Changing a minibinder against a LAGLIDADG homing endonuclease domain

The target is a homing endonuclease LAGLIDADG domain-containing protein from Mycobacteriaceae.

Target sequence: MKEATEDFVRGLIHSDGCRVVANDRGVKSIRYHFTNHSEDILNLFTAALDWLGIPWTRSTKYVVSIYRKAATARLDEFIGPKV

Starting binder, the first reference: MSKKEFLVEVFKEGMRGELDTSKIREFFDGKKDMVIAAEEIASLLQQPNEPGPITVSKDKSVSVNKNMLEIWSEMLGVSEKELLSLIKEGVRLA

Backbone model:
Amino acid sequence: MKEATEDFVRGLIHSDGCRVVANDRGVKSIRYHFTNHSEDILNLFTAALDWLGIPWTRSTKYVVSIYRKAATARLDEFIGPKV
Amino acid sequence: MSKKEFLVEVFKEGMRGELDTSKIREFFDGKKDMVIAAEEIASLLQQPNEPGPITVSKDKSVSVNKNMLEIWSEMLGVSEKELLSLIKEGVRLA
């Protein structure tokens, strides 16, 4: 169950997501954005994050973002490199 | 500096691996949609997904997923044709 949910999140992030290395006054941080027109797909994505215990924010109408350091570190554990 | 000129510069910097997201936040201060769209596009040019929303070929030809182009153009307040042109110009100049 956990691995299937992680696979689902990984697939969505690889297809419609983005990992950003942000620079805030010289302090680097990581954030993830997932962008989609479909409210149903956004809700499936956030439901999967909820199940994994990964906090998220609805940044805009089309975007779910993950900003917290512990949360982005958790995503980094299973998202894997994009080749 | 105009919005369009700024976006070309940021996309160029992304493609070159020189992206500084603080410039994006400063330029689009208070316009969260524009900050996020610019961050996403520039970051994908720096580390493109495969398969993913943006593909840049060895000859610098650019392909963008149509649905993502629609969303990003709405967020940035430019036409889809204009946004695609700005991405292509950033890639060309890189």
């Amino acid at each position: 169950m956990k691995e299937a949910t992680e696979d689902f999140v990984r697939g969505l992030i690889h297809s419609d997501g983005c990992r950003v290395v942000a620079n805030d006054r010289g302090v680097k941080s990581i954030r993830y954005h997932f962008t989609n027109h479909s409210e149903d797909i956004l809700n499936l994505f956030t439901a999967a994050l909820d199940w994994l215990g990964i906090p998220w924010t609805r940044s805009t109408k089309y975007v779910v973002s993950i900003y917290r350091k512990a949360a982005t570190a958790r995503l980094d554990e299973f998202i894997g490199p994009k080749v | 500096m105009s919005k369009k000129e700024f976006l070309v510069e940021v996309f160029k910097e992304g493609m070159r691996g020189e992206l500084d997201t603080s410039k994006i936040r400063e330029f689009f201060d208070g316009k969260k949609d524009m900050v996020i769209a610019a961050e996403e596009i520039a970051s994908l040019l720096q580390q493109p997904n495969e398969p993913g929303p943006i593909t840049v070929s060895k000859d610098k030809s650019v392909s963008v997923n149509k649905n993502m182009l629609e969303i990003w153009s709405e967020m940035l307040g430019v036409s889809e044709k204009e946004l695609l042109s700005l991405i292509k110009e950033g890639v060309r100049l890189a």

Every structure and binding outcome here is a computed prediction, not a measurement.

Does the candidate with binder changes I36H, E39F and L44H gain or lose affinity relative to the reference?

Result: It is predicted to lose a great deal, so the reference stays. All three changes sit in helix 3. Binder E39 forms a salt bridge with target R31 and a hydrogen bond with target H33, and phenylalanine offers only nonpolar contact in their place. Binder H36 shifts from target H33 and V63 toward S59 and T60, while binder H44 only grazes target C18, which leucine rests against. Any of these could contribute.

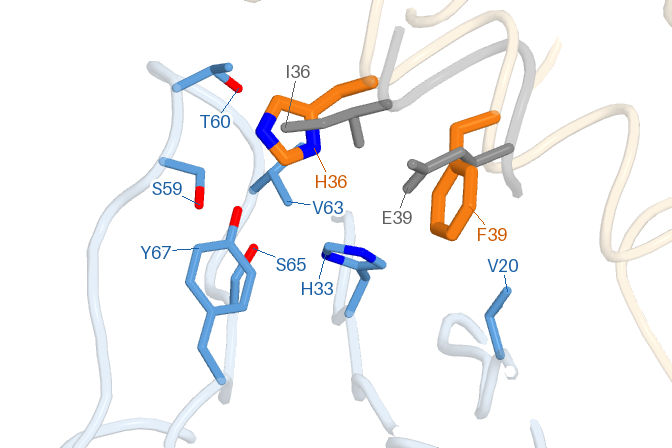
I36H and E39F near target V20, H33, S59, T60 and V63, with old side chains gray, new ones orange and target residues blue. Each close-up shows one of several predicted models, with close polar atoms joined by dashes; a bond that most other predictions lack is treated as absent in the text.

I71K: keep or toss, as far as binding goes?

Result: Toss; predicted binding worsens. In helix 4, binder I71 nestles against target T35, N36, H37 and Y62. Lysine merely brushes target D16 and T35, and binder E39 also loses its hydrogen bond to target H33. This patch probably suits a branched, nonpolar side chain better than a flexible, charged one.

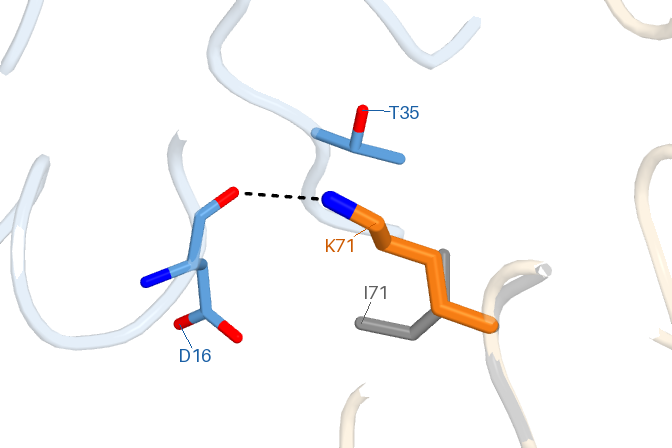
I71K near target D16 and T35, with the old binder laid onto the new pose.

How does the combination of K32R, E39H and E74V look for binding?

Result: Poor; modelled binding deteriorates sharply, and the reference stays. In helix 3, binder R32 adds hydrogen bonds to target Y67 and the backbone of S59, but binder H39 gives up the links to target R31 and H33. In helix 4, binder V74 still touches target Y62 but cannot hydrogen bond to it as glutamate does. The lost polar contacts may outweigh the new ones.

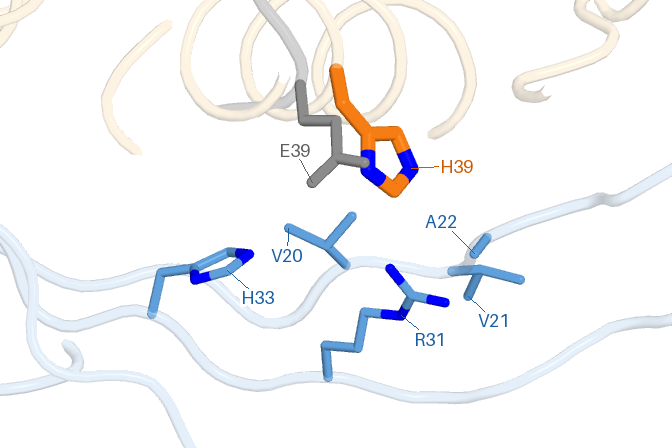
E39H beside target V20, A22, R31 and H33.

Would ordering E40I give a better binder than the reference?

Result: Yes, a better binder is predicted, and it becomes the reference. Isoleucine keeps this helix 3 position against target C18 and H33, though the hydrogen bond to target T35 goes. Burying a carboxylate costs it favorable contact with water, so an uncharged side chain may be more comfortable here. The gain comes even though binder R25 now lies near the target's own positively charged R25.

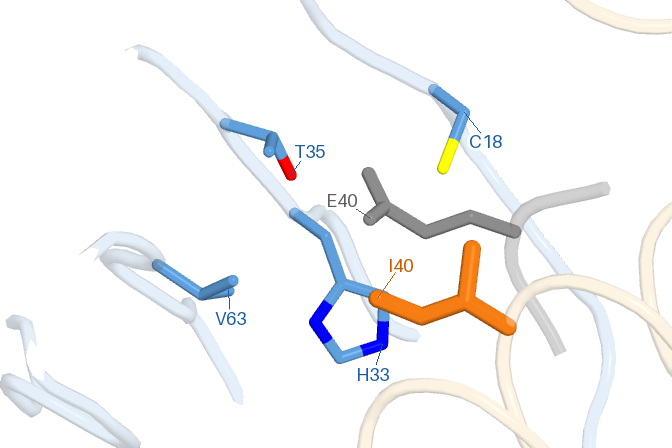
E40I beside target C18, H33, T35 and V63.

Does the candidate with L19Q, I36M and Q47F gain or lose affinity?

Result: It is expected to lose heavily, so the E40I reference stands. In the loops, binder Q19 makes a backbone hydrogen bond with target N23, and binder F47 settles against target V21. In helix 3, binder M36 keeps target V63 and trades S59 for H33 and T60. These contacts look reasonable and do not explain the loss.

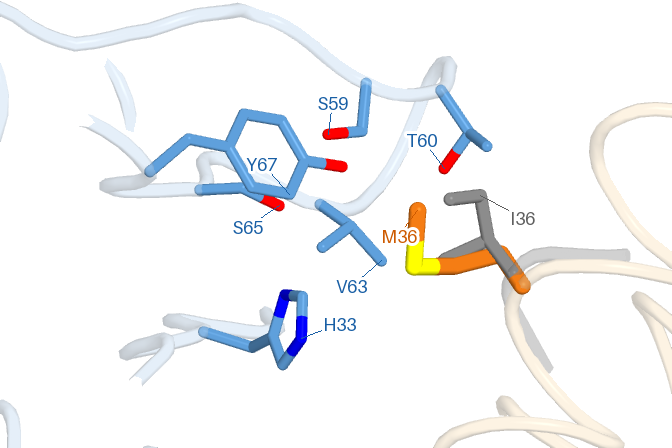
I36M among target H33, S59, T60 and V63.

Keep or toss I40M?

Result: Either; predicted binding is about the same, and the reference keeps isoleucine. The longer methionine holds on to target C18 and H33 and also reaches G17 and T35. Touching more of the target from this position brings no evident benefit.

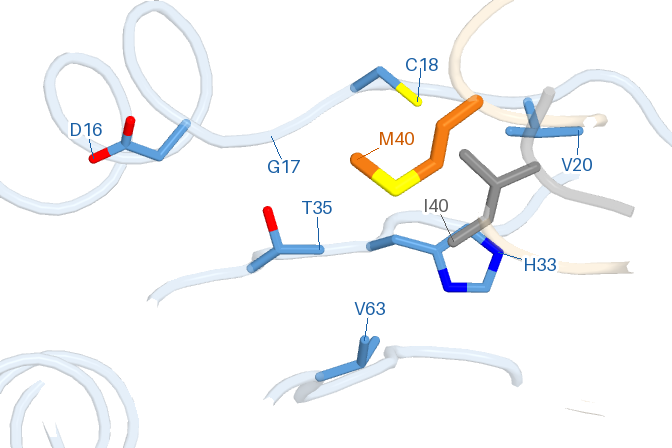
I40M beside target G17, C18, H33 and T35.

How do S22Q, I40L and P51E look together?

Result: Poor; computed binding falls steeply, and none is carried forward. Binder L40 meets target C18 and H33 just as isoleucine does, and binder Q22, in helix 2, gains a backbone hydrogen bond with target N23. Binder E51 has only slight contact with target K82, which the proline leans on. Losing that rigid proline may loosen its loop, but the changes cannot be separated.

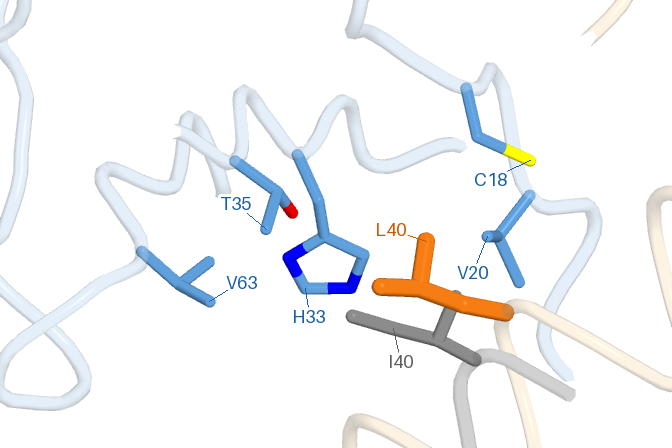
I40L near target C18, H33 and T35.

Would ordering D20N, E39I and P51L together give a better binder?

Result: No, a much worse one is predicted, and the reference stays. The binder cannot be placed reliably on the target, so its new contacts are unknown. Isoleucine cannot make binder E39's salt bridge with target R31, which is a plausible cause. However, the loop changes also remove binder P51, which lies against target K82, and binder D20, which skims target N23.

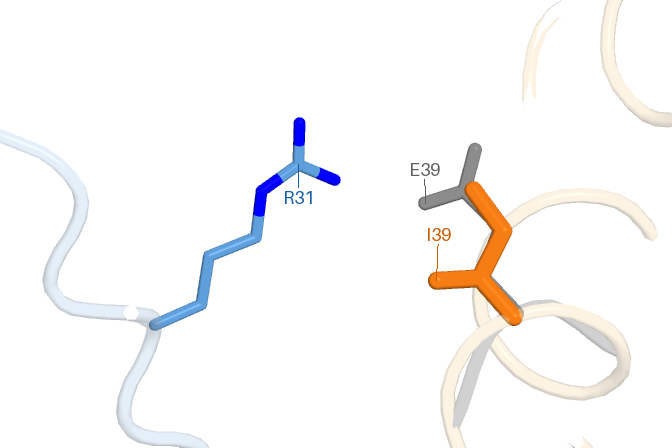
E39I and target R31, with the candidate laid onto the earlier design's pose.

Does the candidate with R25N, D33Q and I40A gain or lose affinity?

Result: It gains predicted affinity and becomes the reference, with all three changes carried forward. In helix 2, binder N25 makes no lasting target contact, giving up a salt bridge with target D24 but also ending the like-charge encounter with target R25. In helix 3, binder Q33 rests on target T60 as aspartate does, and the small A40 only grazes target C18.

Elsewhere, binder D20 gains a hydrogen bond to target N23, and binder N49 gains hydrogen bonds to the backbone of target I13 and H14. Less repulsion and less bulk may let the binder seat more closely, though no single change can take the credit.

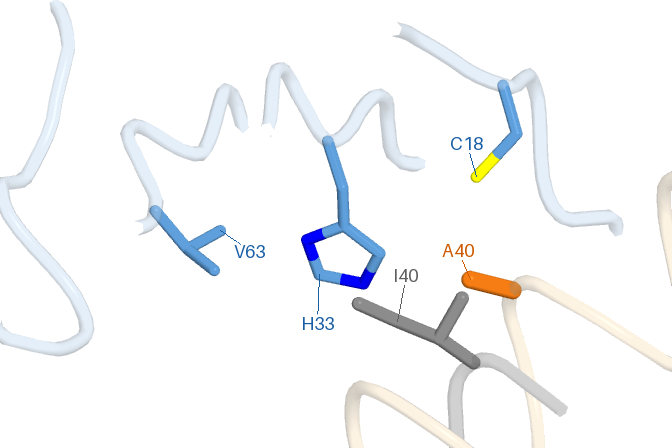
I40A near target C18, H33 and V63.

T21Y, E39Y and E50Q: keep or toss?

Result: Toss; predicted binding worsens greatly, and no dependable bound arrangement emerges. In the reference, binder T21 in helix 2 touches target A22 and hydrogen bonds to the backbone of N23, while binder E39 engages target V20, R31 and H33. Bulky tyrosines may fit neither site, and Y39 lacks the charge for the salt bridge. Binder E50, in a loop, has only marginal contact with target K82 and V83 to lose.

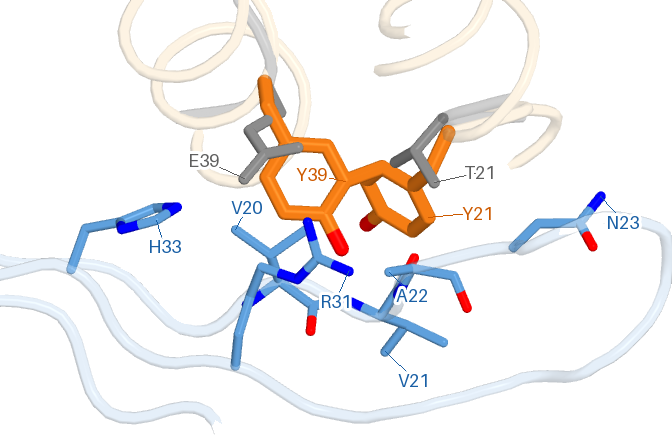
E39Y and T21Y near target V20, A22, N23, R31 and H33, with the candidate laid onto the earlier design's pose.

How does S43W look for binding?

Result: Poor; modelled binding deteriorates greatly, so serine stays. Binder S43, in helix 3, sits against target V20. Tryptophan reaches target V21 as well, but binder E39 no longer rests against target V20 and H33, and binder D20 loses its hydrogen bond to target N23. The large ring probably acts as a wedge where there is room for only a small side chain.

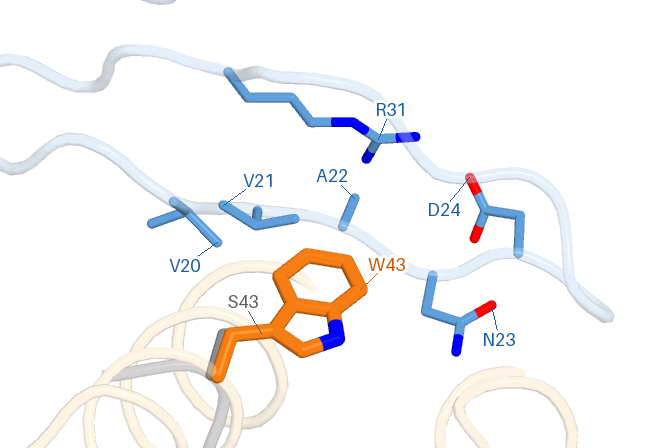
S43W near target V20, V21, N23 and R31, with the old binder laid onto the new pose.

Would ordering I36P, Q47R and E50K together improve on the reference?

Result: No, the prediction is a far worse binder, and the reference stands. Binder P36 still touches target H33 and V63 and adds T60, but proline lacks the backbone hydrogen a helix needs and may distort helix 3. Consistent with that, binder K32 slips off target S59 and binder E39 rests less closely on target H33. In the loop, binder R47 finds no stable partner and K50 only skims target P81 and K82. Their positive charge may also be unwelcome near target R19 and K82.

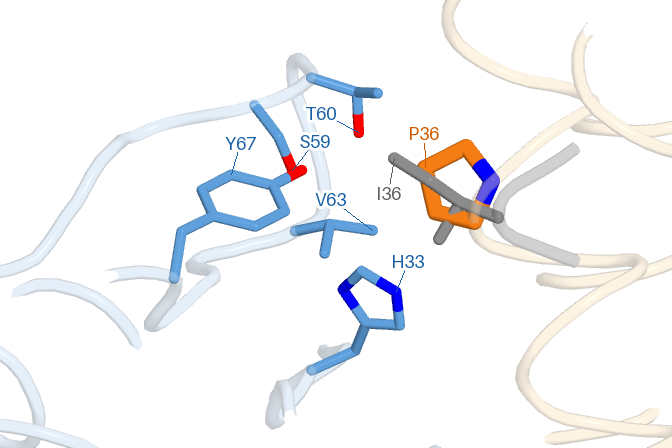
I36P among target H33, T60 and V63.

Does the candidate with A40I, P53N and M75H gain or lose affinity?

Result: It suffers a large predicted loss, so the reference stays. Binder I40 regains contact with target C18 and H33, but the loop residue N53 sits only loosely by target S15, where proline fits closely. In helix 4, binder H75 leaves target V63 for Y62 and T60, hydrogen bonding to the latter. Binder D20 and S22 lose their hydrogen bonds with target N23. Since isoleucine at 40 serves an earlier reference well, the other changes are reasonable suspects, though none is tested alone.

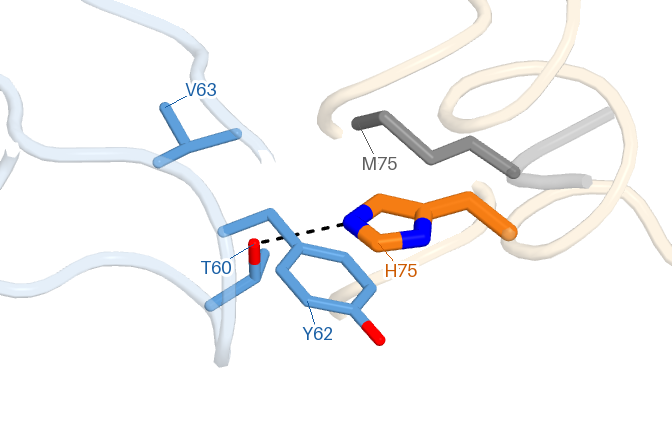
M75H beside target T60, Y62 and V63.

Keep or toss Q33Y?

Result: Toss; binding is expected to be much worse. Tyrosine lies against target T60 just as glutamine does, so the local contact does not explain the drop. Farther away, binder N49 loses its hydrogen bonds to the backbone of target I13 and H14. The bigger side chain may shift the whole binder enough to disturb that loop.

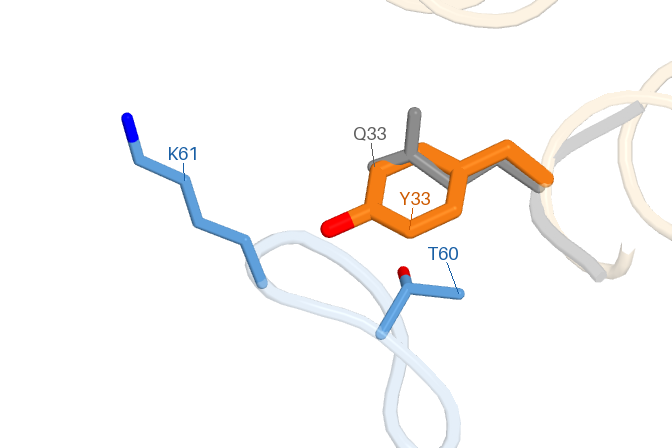
Q33Y beside target T60 and K61.

How do S22R, A40P and I71G look together?

Result: Poor; predicted binding drops sharply, the binder's placement becomes uncertain, and the reference stays. Glycine removes the binder side chain that meets target T35, N36, H37 and Y62, and proline at 40 risks bending helix 3. Binder S22 bonds with target N23 through its backbone, so the effect of arginine there is harder to judge.

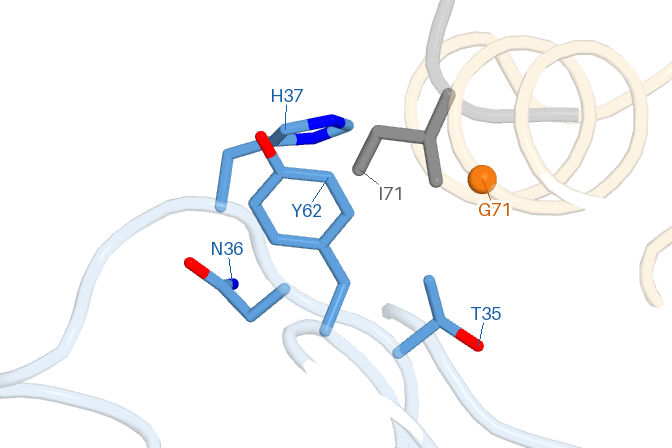
I71G beside target T35, N36, H37 and Y62.

Would ordering N49L, P51L and G52Y together give a better binder?

Result: No, a worse binder is predicted, and the reference stays. All three lie in one binder loop. The N49 amide can both give and accept hydrogen bonds, and this residue links to the backbone of target I13, H14 and G17. Neither new leucine keeps a steady contact, and binder Y52 only brushes target H14, S15 and K82. Losing the polar anchor is a likely cause, although replacing proline and glycine could also reshape the loop.

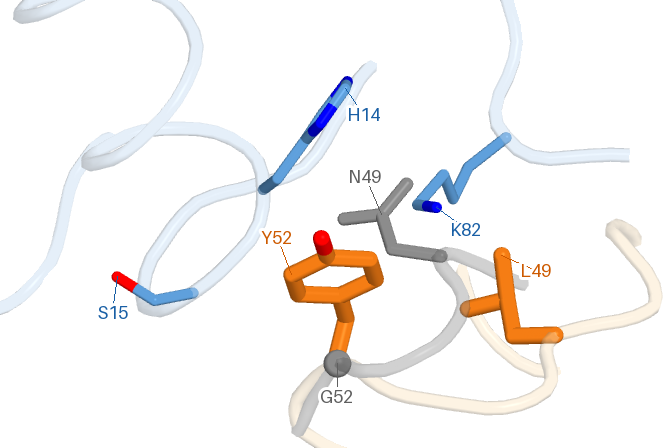
N49L and G52Y near target H14, S15 and K82, with the old binder laid onto the new pose.

Does the candidate with K32E, L44R and E70S gain or lose affinity?

Result: It is predicted to lose a great deal, with no trustworthy placement on the target, so the reference stays. In the reference, binder K32 touches target S59, binder L44 covers target C18, and binder E70 in helix 4 meets target H37. The changes reverse a charge, put a charge at a nonpolar contact and shorten a side chain, and any of these could matter.

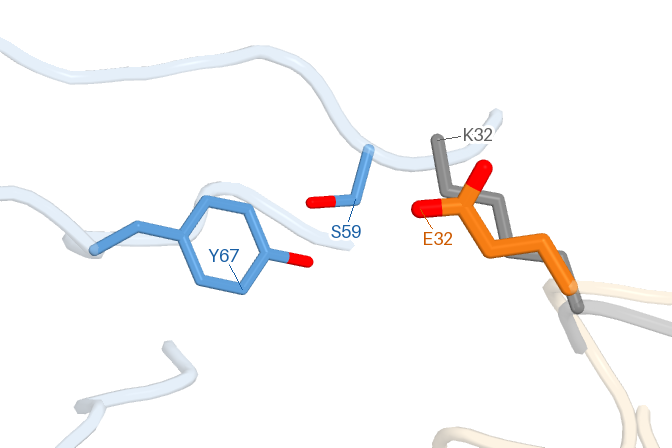
K32E near target S59 and Y67.

The best design overall carries R25N, D33Q and E40A relative to the start, the last reached by way of isoleucine. It is predicted to bind far better than the starting binder, with a confidently modelled interface.

Final binder: MSKKEFLVEVFKEGMRGELDTSKINEFFDGKKQMVIAAEAIASLLQQPNEPGPITVSKDKSVSVNKNMLEIWSEMLGVSEKELLSLIKEGVRLA

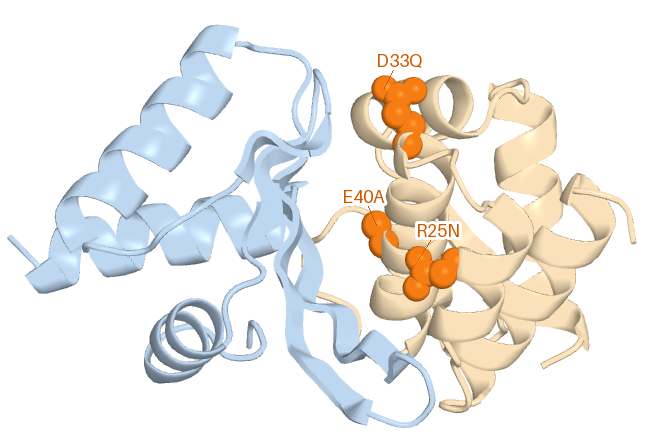
The whole final complex, with the target pale blue, the binder pale orange and side chains that differ from the start shown as orange spheres.

Against this target, the predictions favor a binder whose helix 3 lies along the strands carrying target C18, V20, R31 and H33. They favor glutamate at binder 39, paired with target R31 and H33: every candidate replacing it fares much worse, though each carries other changes too. Binder 40 does best uncharged and need not be large, binder 43 appears to need a small side chain, and glutamine beats tyrosine at binder 33. Nonpolar binder I36, L44 and M75 cover target V63 and C18, and isoleucine is preferred to lysine at binder 71, against target T35, N36, H37 and Y62.

Around that core, the favored design has hydrogen bonds from binder D20, T21 and S22 to target N23 and from binder N49 to the target backbone at I13, H14 and G17, with a neutral binder residue 25 in place of the arginine that approached target R25. The predictions argue against large aromatic rings at binder 33 and 43 and against lysine at 71, and less directly against prolines within helix 3 or remodelling the loop around N49. An added local contact seems worth little if it unseats the rest of the interface.